The target is a PTS EIIA type-4 domain-containing protein from bacteria.

Target sequence: MVGVIVVTHCRLGEELIAAAKLVVGEELKQFQSVSIDPREGSEEIRNKIIAAIRRVEGRGGILILTDMYGGTPSNISLSFLEEKRIEVITGVNLPMLLKLATYQDNMDLESLAAFITDYGQRNINLASEVLKKRVEKK

Starting nanobody (VHH), numbered sequentially along the chain: QVQLVESGGGLVQAGGSLRLSCAASGSTSRILVMGWYRQAPGKQRDFLAVITYSGITIYADSVKGRFTISRDNAKNTAYLQMNSLKVEDTAVYYCAAVPDGPRHRQYWGQGTQVTVSS

Modelled complex:
């Protein structure tokens, strides 16, 4: 099973996991959040991520989801990319977490990372464009 | 039942190129992810590359820049273009695929032998 760590500014990751639990209706297996305080140094944040990795570490590897590319959570998480058992996705959203609850044990790390990236991107829609397409099909 | 058939393996000299193909059949749903792996004798299976239905790719560092994965969604076929082949690339190459649906697991092909001679 691939372990999941959500690393964000503030408690965003905690709240995303809580929302996902509500929608799924049960606990999420091998999910952890790491909340970043702007007053923390990079070593403190790194140690929190290492601790989260130990809490969720399984045989399937670790998938780290961060809130934005180029932010402190993203930059520190990316420093783990060279480890064979870790992948990082930026720009976490609720659809990603919902889909992870289903496929977390159905794919290897690299397939899961690629799929969740694709799924997260495909679930960002401009509502007016969706409505235009439905009208144009009349 | 999804079935995967690899082709394009064979003997090639170091520095040469090969193109592997993997045709998927028997799926009633689209295939979310297709990938390539390899296994040398006595070693674990190594990840090489994956591609999603929309074209997102991940490569292992060991083949980045030399190997290119692609897919033809109309044919449910994935390709692995292997350039600048080295003796160390000698292995059985396996295709994998994950069809859409929560009941599906990763399916594997039977493999195709690639041998790189010096």
């Amino acid at each position: 099973m691939v372990g999941v760590i959500v690393v964000t500014h503030c408690r965003l990751g905690e709240e995303l996991i809580a929302a996902a639990k509500l929608v799924v209706g049960e606990e999420l297996k091998q999910f952890q959040s790491v909340s970043i305080d702007p007053r923390e140094g990079s070593e403190e944040i790194r140690n929190k991520i290492i601790a989260a990795i130990r809490r969720v570490e399984g045989r399937g590897g670790i998938l780290i989801l961060t809130d934005m590319y180029g932010g402190t959570p993203s930059n520190i998480s990316l420093s783990f990319l060279e480890e064979k058992r870790i992948e990082v996705i930026t720009g976490v959203n609720l659809p990603m977490l919902l889909k992870l609850a289903t496929y977390q044990d159905n794919m290897d790390l690299e397939s899961l990372a690629a799929f969740i990236t694709d799924y997260g991107q495909r679930n960002i829609n401009l509502a007016s464009e969706v409505l235009k397409k439905r009208v144009e099909k009349k | 039942q999804v079935q995967l058939v690899e082709s394009g393996g064979g003997l090639v000299q170091a520095g040469g190129s090969l193109r592997l193909s993997c045709a998927a059949s028997g799926s009633t749903s689209r295939i979310l992810v297709m990938g390539w792996y390899r296994q040398a004798p006595g070693k674990q299976r190594d990840f090489l590359a994956v591609i999603t239905y929309s074209g997102i790719t991940i490569y292992a560092d060991s083949v980045k820049g030399r190997f290119t994965i692609s897919r033809d969604n109309a044919k449910n076929t994935a390709y692995l273009q292997m350039n600048s082949l080295k003796v160390e690339d000698t292995a059985v190459y396996y295709c994998a695929a994950v069809p859409d649906g929560p009941r599906h697991r990763q399916y594997w092909g039977q493999g195709t032998q690639v041998t790189v001679s010096s």

All structures and binding effects described here come from computation, and none has been measured.

The first step is S54G+H104P, and with this pair, binding is expected to increase relative to the starting design. In CDR3, His104 only grazes the target's Asn106, whereas Pro104 rests against target Thr102, Tyr103 and Asn106 and hydrogen bonds to Asn106 through its backbone. In CDR2, Gly54 replaces the serine's hydrogen bond to target Asp118 with a backbone one. The added packing could explain the gain, but this step cannot separate the two changes. Both enter the parent sequence, the best design so far.

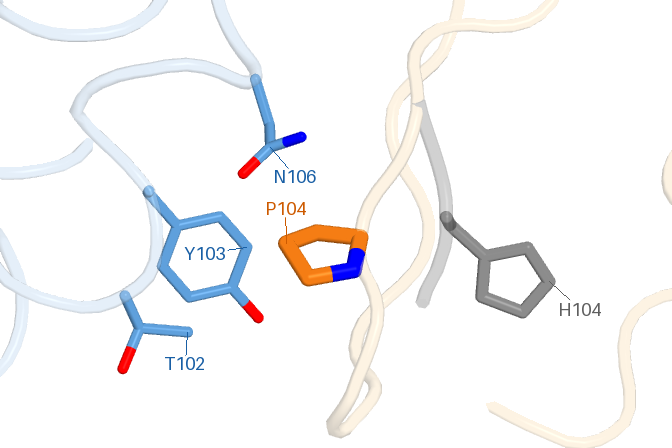
H104P beside target Thr102, Tyr103 and Asn106, with the old side chain in gray, the new one in orange and target residues in blue. Dashes in these pictures mark polar contacts in a single prediction; the description keeps to bonds found in a majority of the models.

L32Y in CDR1 likely makes a poorer binder than the parent sequence. Leu32 lies against two target aromatics, Tyr103 and Phe115. Tyrosine keeps Phe115 and reaches target Asp118 with a hydrogen bond, but leaves Tyr103. The binder's Val33 and Pro104 also lose some packing, so the larger ring may unsettle its neighbors. Leu32 stays.

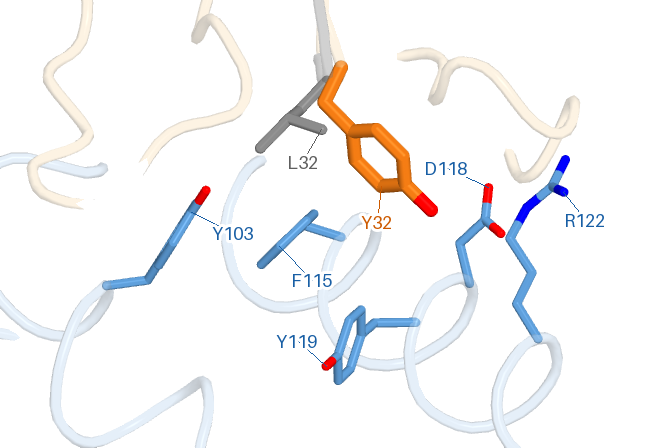
L32Y with target Tyr103, Phe115, Asp118, Tyr119 and Arg122.

If Y53H is engineered into CDR2, the target is predicted to find the binder an unchanged partner. Both rings merely brush the target's Asp118 and Arg122, so there seems to be little interaction to lose or gain. The parent sequence keeps Tyr53.

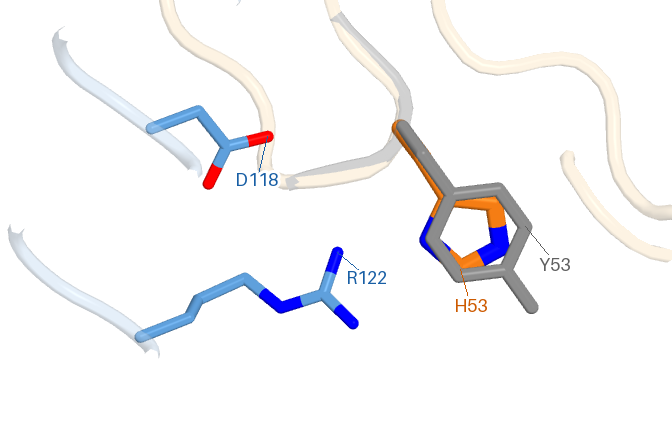
Y53H near target Asp118 and Arg122.

With D100R in CDR3, binding is expected to decrease relative to the parent sequence. Asp100 hydrogen bonds to the target's Tyr103, while the long, positive arginine hardly reaches that residue. Elsewhere, binder Ile56 gains contact with target Thr117 and binder Val33 loses target Met107. A short hydrogen bond acceptor probably suits this spot better, and Asp100 is retained.

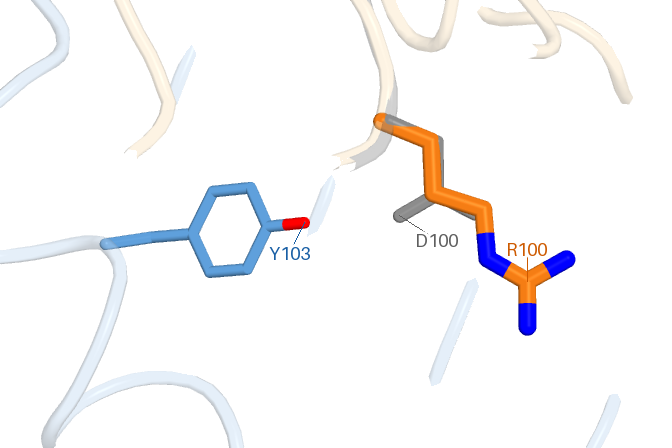
D100R next to target Tyr103.

Y53L is likely on par with the parent sequence. Leucine stays at the fringe of target Asp118 and gives up the tyrosine's faint contact with target Arg122. With aromatic and aliphatic side chains faring alike, position 53 appears to contribute little. The change is not adopted.

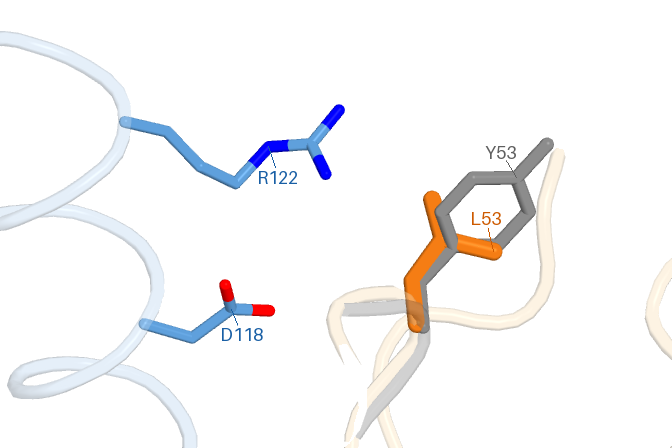
Y53L near target Asp118 and Arg122.

Put G101S into CDR3, and the target should find the binder a tighter partner, according to the prediction. Glycine and serine make the same backbone hydrogen bond to target Tyr103, so the contacts do not explain the gain. One possibility is that serine, being less flexible, steadies the loop. Ser101 joins the parent sequence.

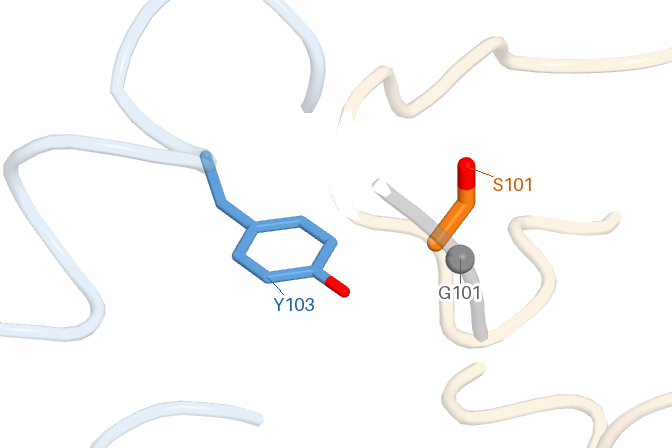
G101S next to target Tyr103.

For L32V, binding is expected to stay level with the parent sequence. The shorter valine still meets target Phe115 but no longer reaches target Tyr103. The binder's Val98 also loses Tyr103, and its Pro104 loses the backbone bond to target Asn106. These losses carry no evident cost, which suggests that a smaller aliphatic residue against Phe115 is enough. Leu32 remains.

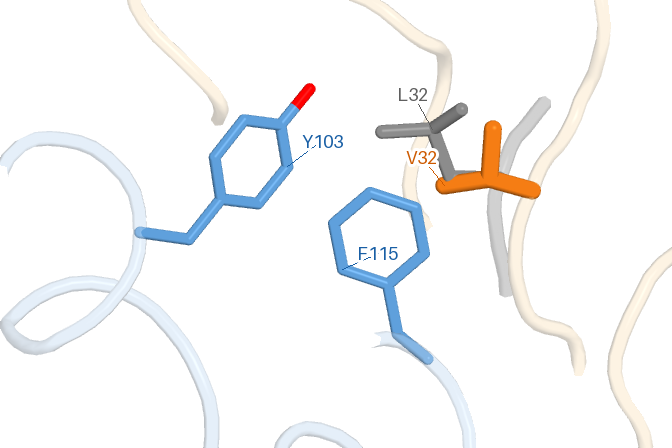
L32V with target Tyr103 and Phe115.

G54N likely binds about as well as the parent sequence. Asparagine keeps the backbone bond to target Asp118, adds a side-chain bond to it, and lies against both Asp118 and target Arg122. Binder Ile56 and Ile58 gain packing, and binder Arg30 is no longer close to the like-charged Arg122, although binder Val98 loses target Tyr103. The extra polar contacts may only repay the cost of shedding water. Gly54 is kept.

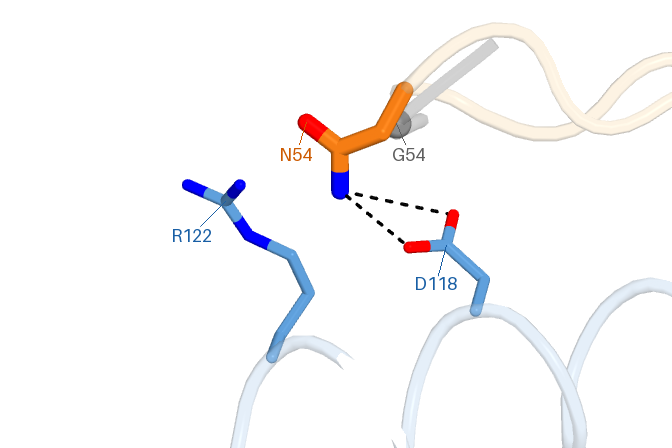
G54N with target Asp118 and Arg122.

If P104A is introduced, the binder is predicted to become a looser partner for the target. Alanine preserves the backbone bond to target Asn106 but loses the proline's packing on Thr102, Tyr103 and Asn106. Binder Val98 loses target Tyr103 too, and framework Tyr37 loses its packing on target Asp108 and its bond to target Ser111. The proline ring probably both covers this patch and holds CDR3 in shape, and it stays.

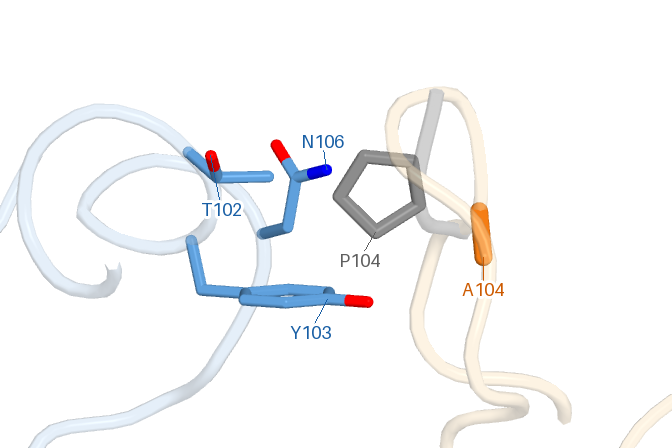
P104A beside target Thr102, Tyr103 and Asn106.

Once I58K is made in CDR2, binding is expected to increase over the parent sequence. Ile58 sits against the target's Glu110 and Ala114. Lysine gives up Ala114, still lies along Glu110, and forms a salt bridge with target Glu87. A polar tip plausibly suits this acidic edge better than a purely hydrophobic side chain. Lys58 is carried forward.

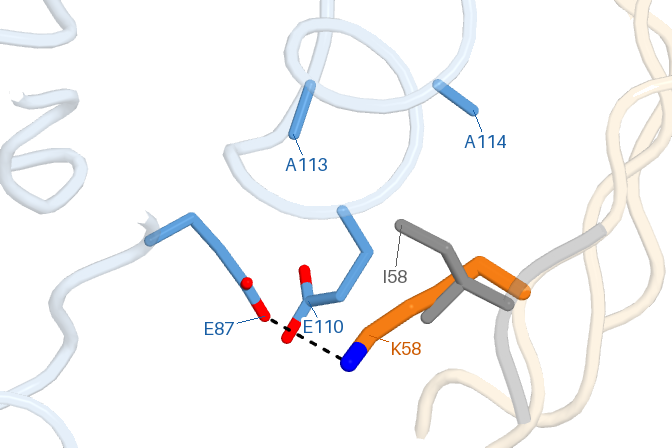
I58K with target Glu87, Glu110, Ala113 and Ala114.

V98L in CDR3 is likely a poorer binder than the parent sequence. Both side chains contact target Tyr103 and Met107, so the contacts offer no explanation. Leucine may be too long for the space, or the beta-branched valine may support the loop better. Val98 is retained.

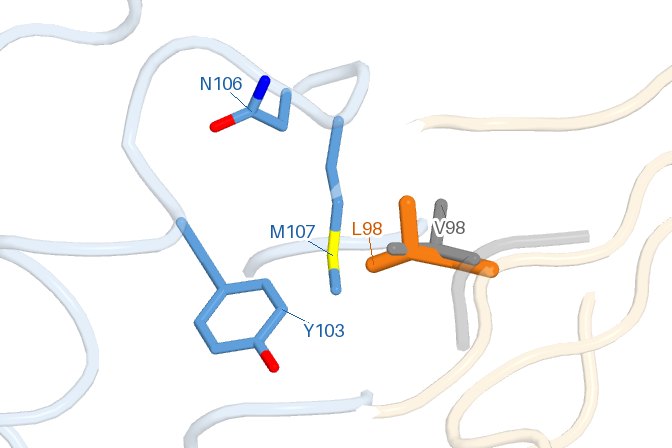
V98L with target Tyr103, Asn106 and Met107.

When L32V is engineered into the parent sequence that now carries Lys58, the target is predicted to find it an unchanged partner. As before, valine holds target Phe115, while binder positions 32 and 98 both lose target Tyr103. Trimming this side chain looks tolerable in either background, but the parent sequence keeps leucine.

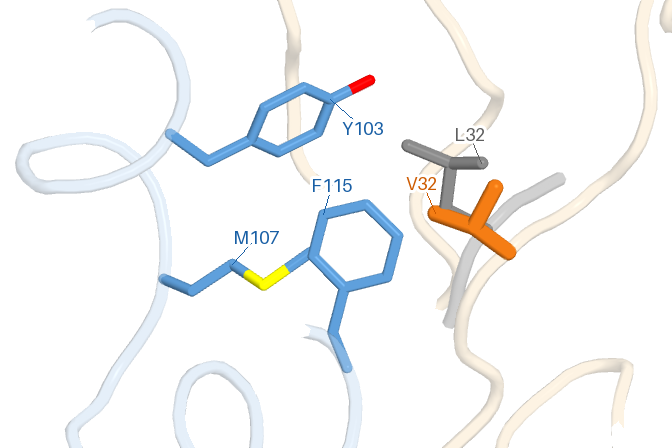
L32V with target Tyr103, Met107 and Phe115.

With D100Y+S101D, binding is expected to fall below that of the parent sequence. Tyr100 loses the aspartate's hydrogen bond to target Tyr103 and only skims that residue and target Lys99. Asp101 keeps the backbone bond to Tyr103. The lost bond echoes D100R, though either change could be responsible here. Neither is kept.

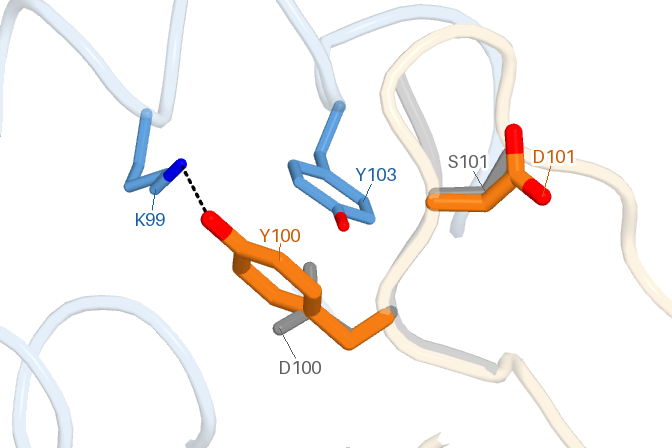
D100Y+S101D near target Lys99 and Tyr103.

V33L in CDR1 is likely a much poorer binder than the parent sequence. Val33 nestles against target Met107 and Phe115, and leucine keeps both while adding target Ser111. However, binder Thr52 loses its hydrogen bond to target Asp118, and binder Val98 and Asp100 lose their packing and hydrogen bond, respectively, with target Tyr103. The extra bulk seems to wedge the surfaces apart, so Val33 stays.

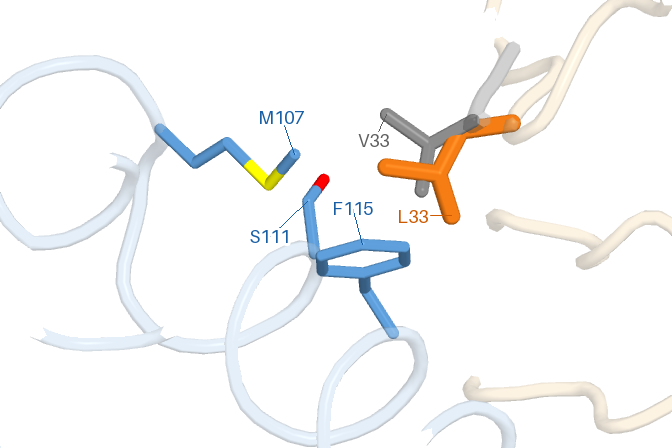
V33L with target Met107, Ser111 and Phe115.

If V33Y goes into the binder, the target is predicted to find it a far looser partner. Tyrosine contacts target Met107 and Ser111 but loses Phe115. Binder Thr52 again loses its bond to target Asp118, and binder Val98 loses Met107, with only a new contact between binder Tyr53 and target Arg122 in return. Both larger residues point to a tight space at position 33, and valine is retained.

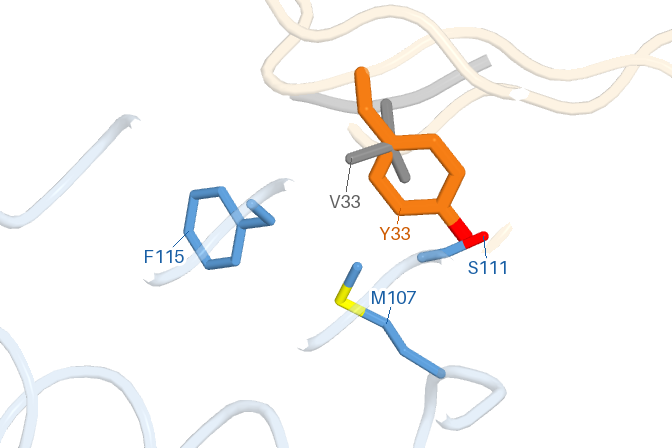
V33Y with target Met107, Ser111 and Phe115.

With K58N, binding is expected to match the parent sequence. Asparagine trades the salt bridge for hydrogen bonds to target Glu87 and the backbone of target Glu110, and still lies against Glu110. This suggests that the site needs a polar partner for Glu87, which does not have to be charged. Lys58 remains.

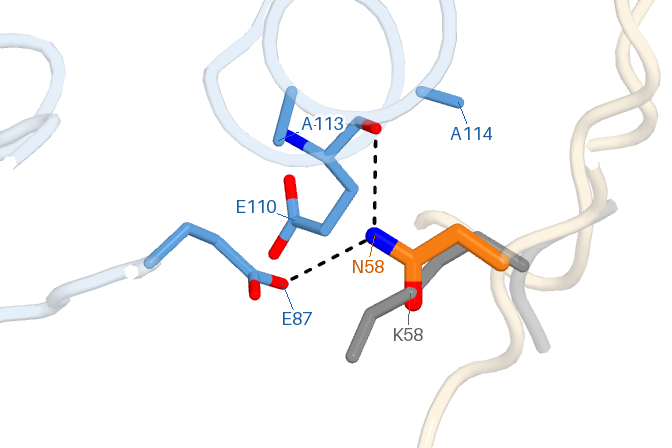
K58N with target Glu87, Glu110, Ala113 and Ala114.

The best design overall carries S54G+I58K+G101S+H104P. It is predicted to bind far better than the starting nanobody, and its interface is modelled with confidence.

Final sequence: QVQLVESGGGLVQAGGSLRLSCAASGSTSRILVMGWYRQAPGKQRDFLAVITYGGITKYADSVKGRFTISRDNAKNTAYLQMNSLKVEDTAVYYCAAVPDSPRPRQYWGQGTQVTVSS

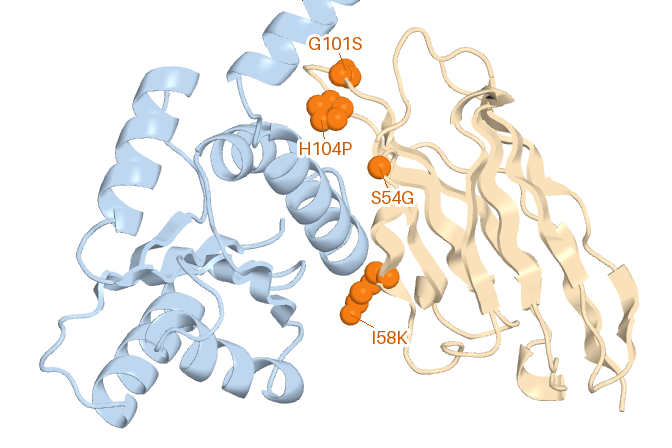
The final complex, with the target in pale blue, the binder in pale orange and side chains that differ from the start as orange spheres.

The predictions favor compact hydrophobic side chains against the target's Tyr103, Met107 and Phe115: valine at binder positions 33 and 98, and leucine or valine at 32. In CDR3 they favor Asp100 and the backbone of Ser101 bonding to Tyr103, with Pro104 covering target Thr102, Tyr103 and Asn106. At binder position 58, they favor a hydrogen bond donor that reaches target Glu87, either lysine or asparagine.

Binder position 53 tolerates the substitutions tried, and glycine and asparagine do equally well at 54. The binder's Tyr37, Phe47, Val50, Thr52 and Ile56 also line the interface, along the target's stretch from Asp108 to Asp118, but are never varied, so their preferences remain open.

The predictions argue against added bulk at binder positions 32, 98 and above all 33, against arginine in place of Asp100, and against trimming Pro104 to alanine. A new contact is no guarantee of tighter predicted binding, especially when it costs neighboring residues theirs.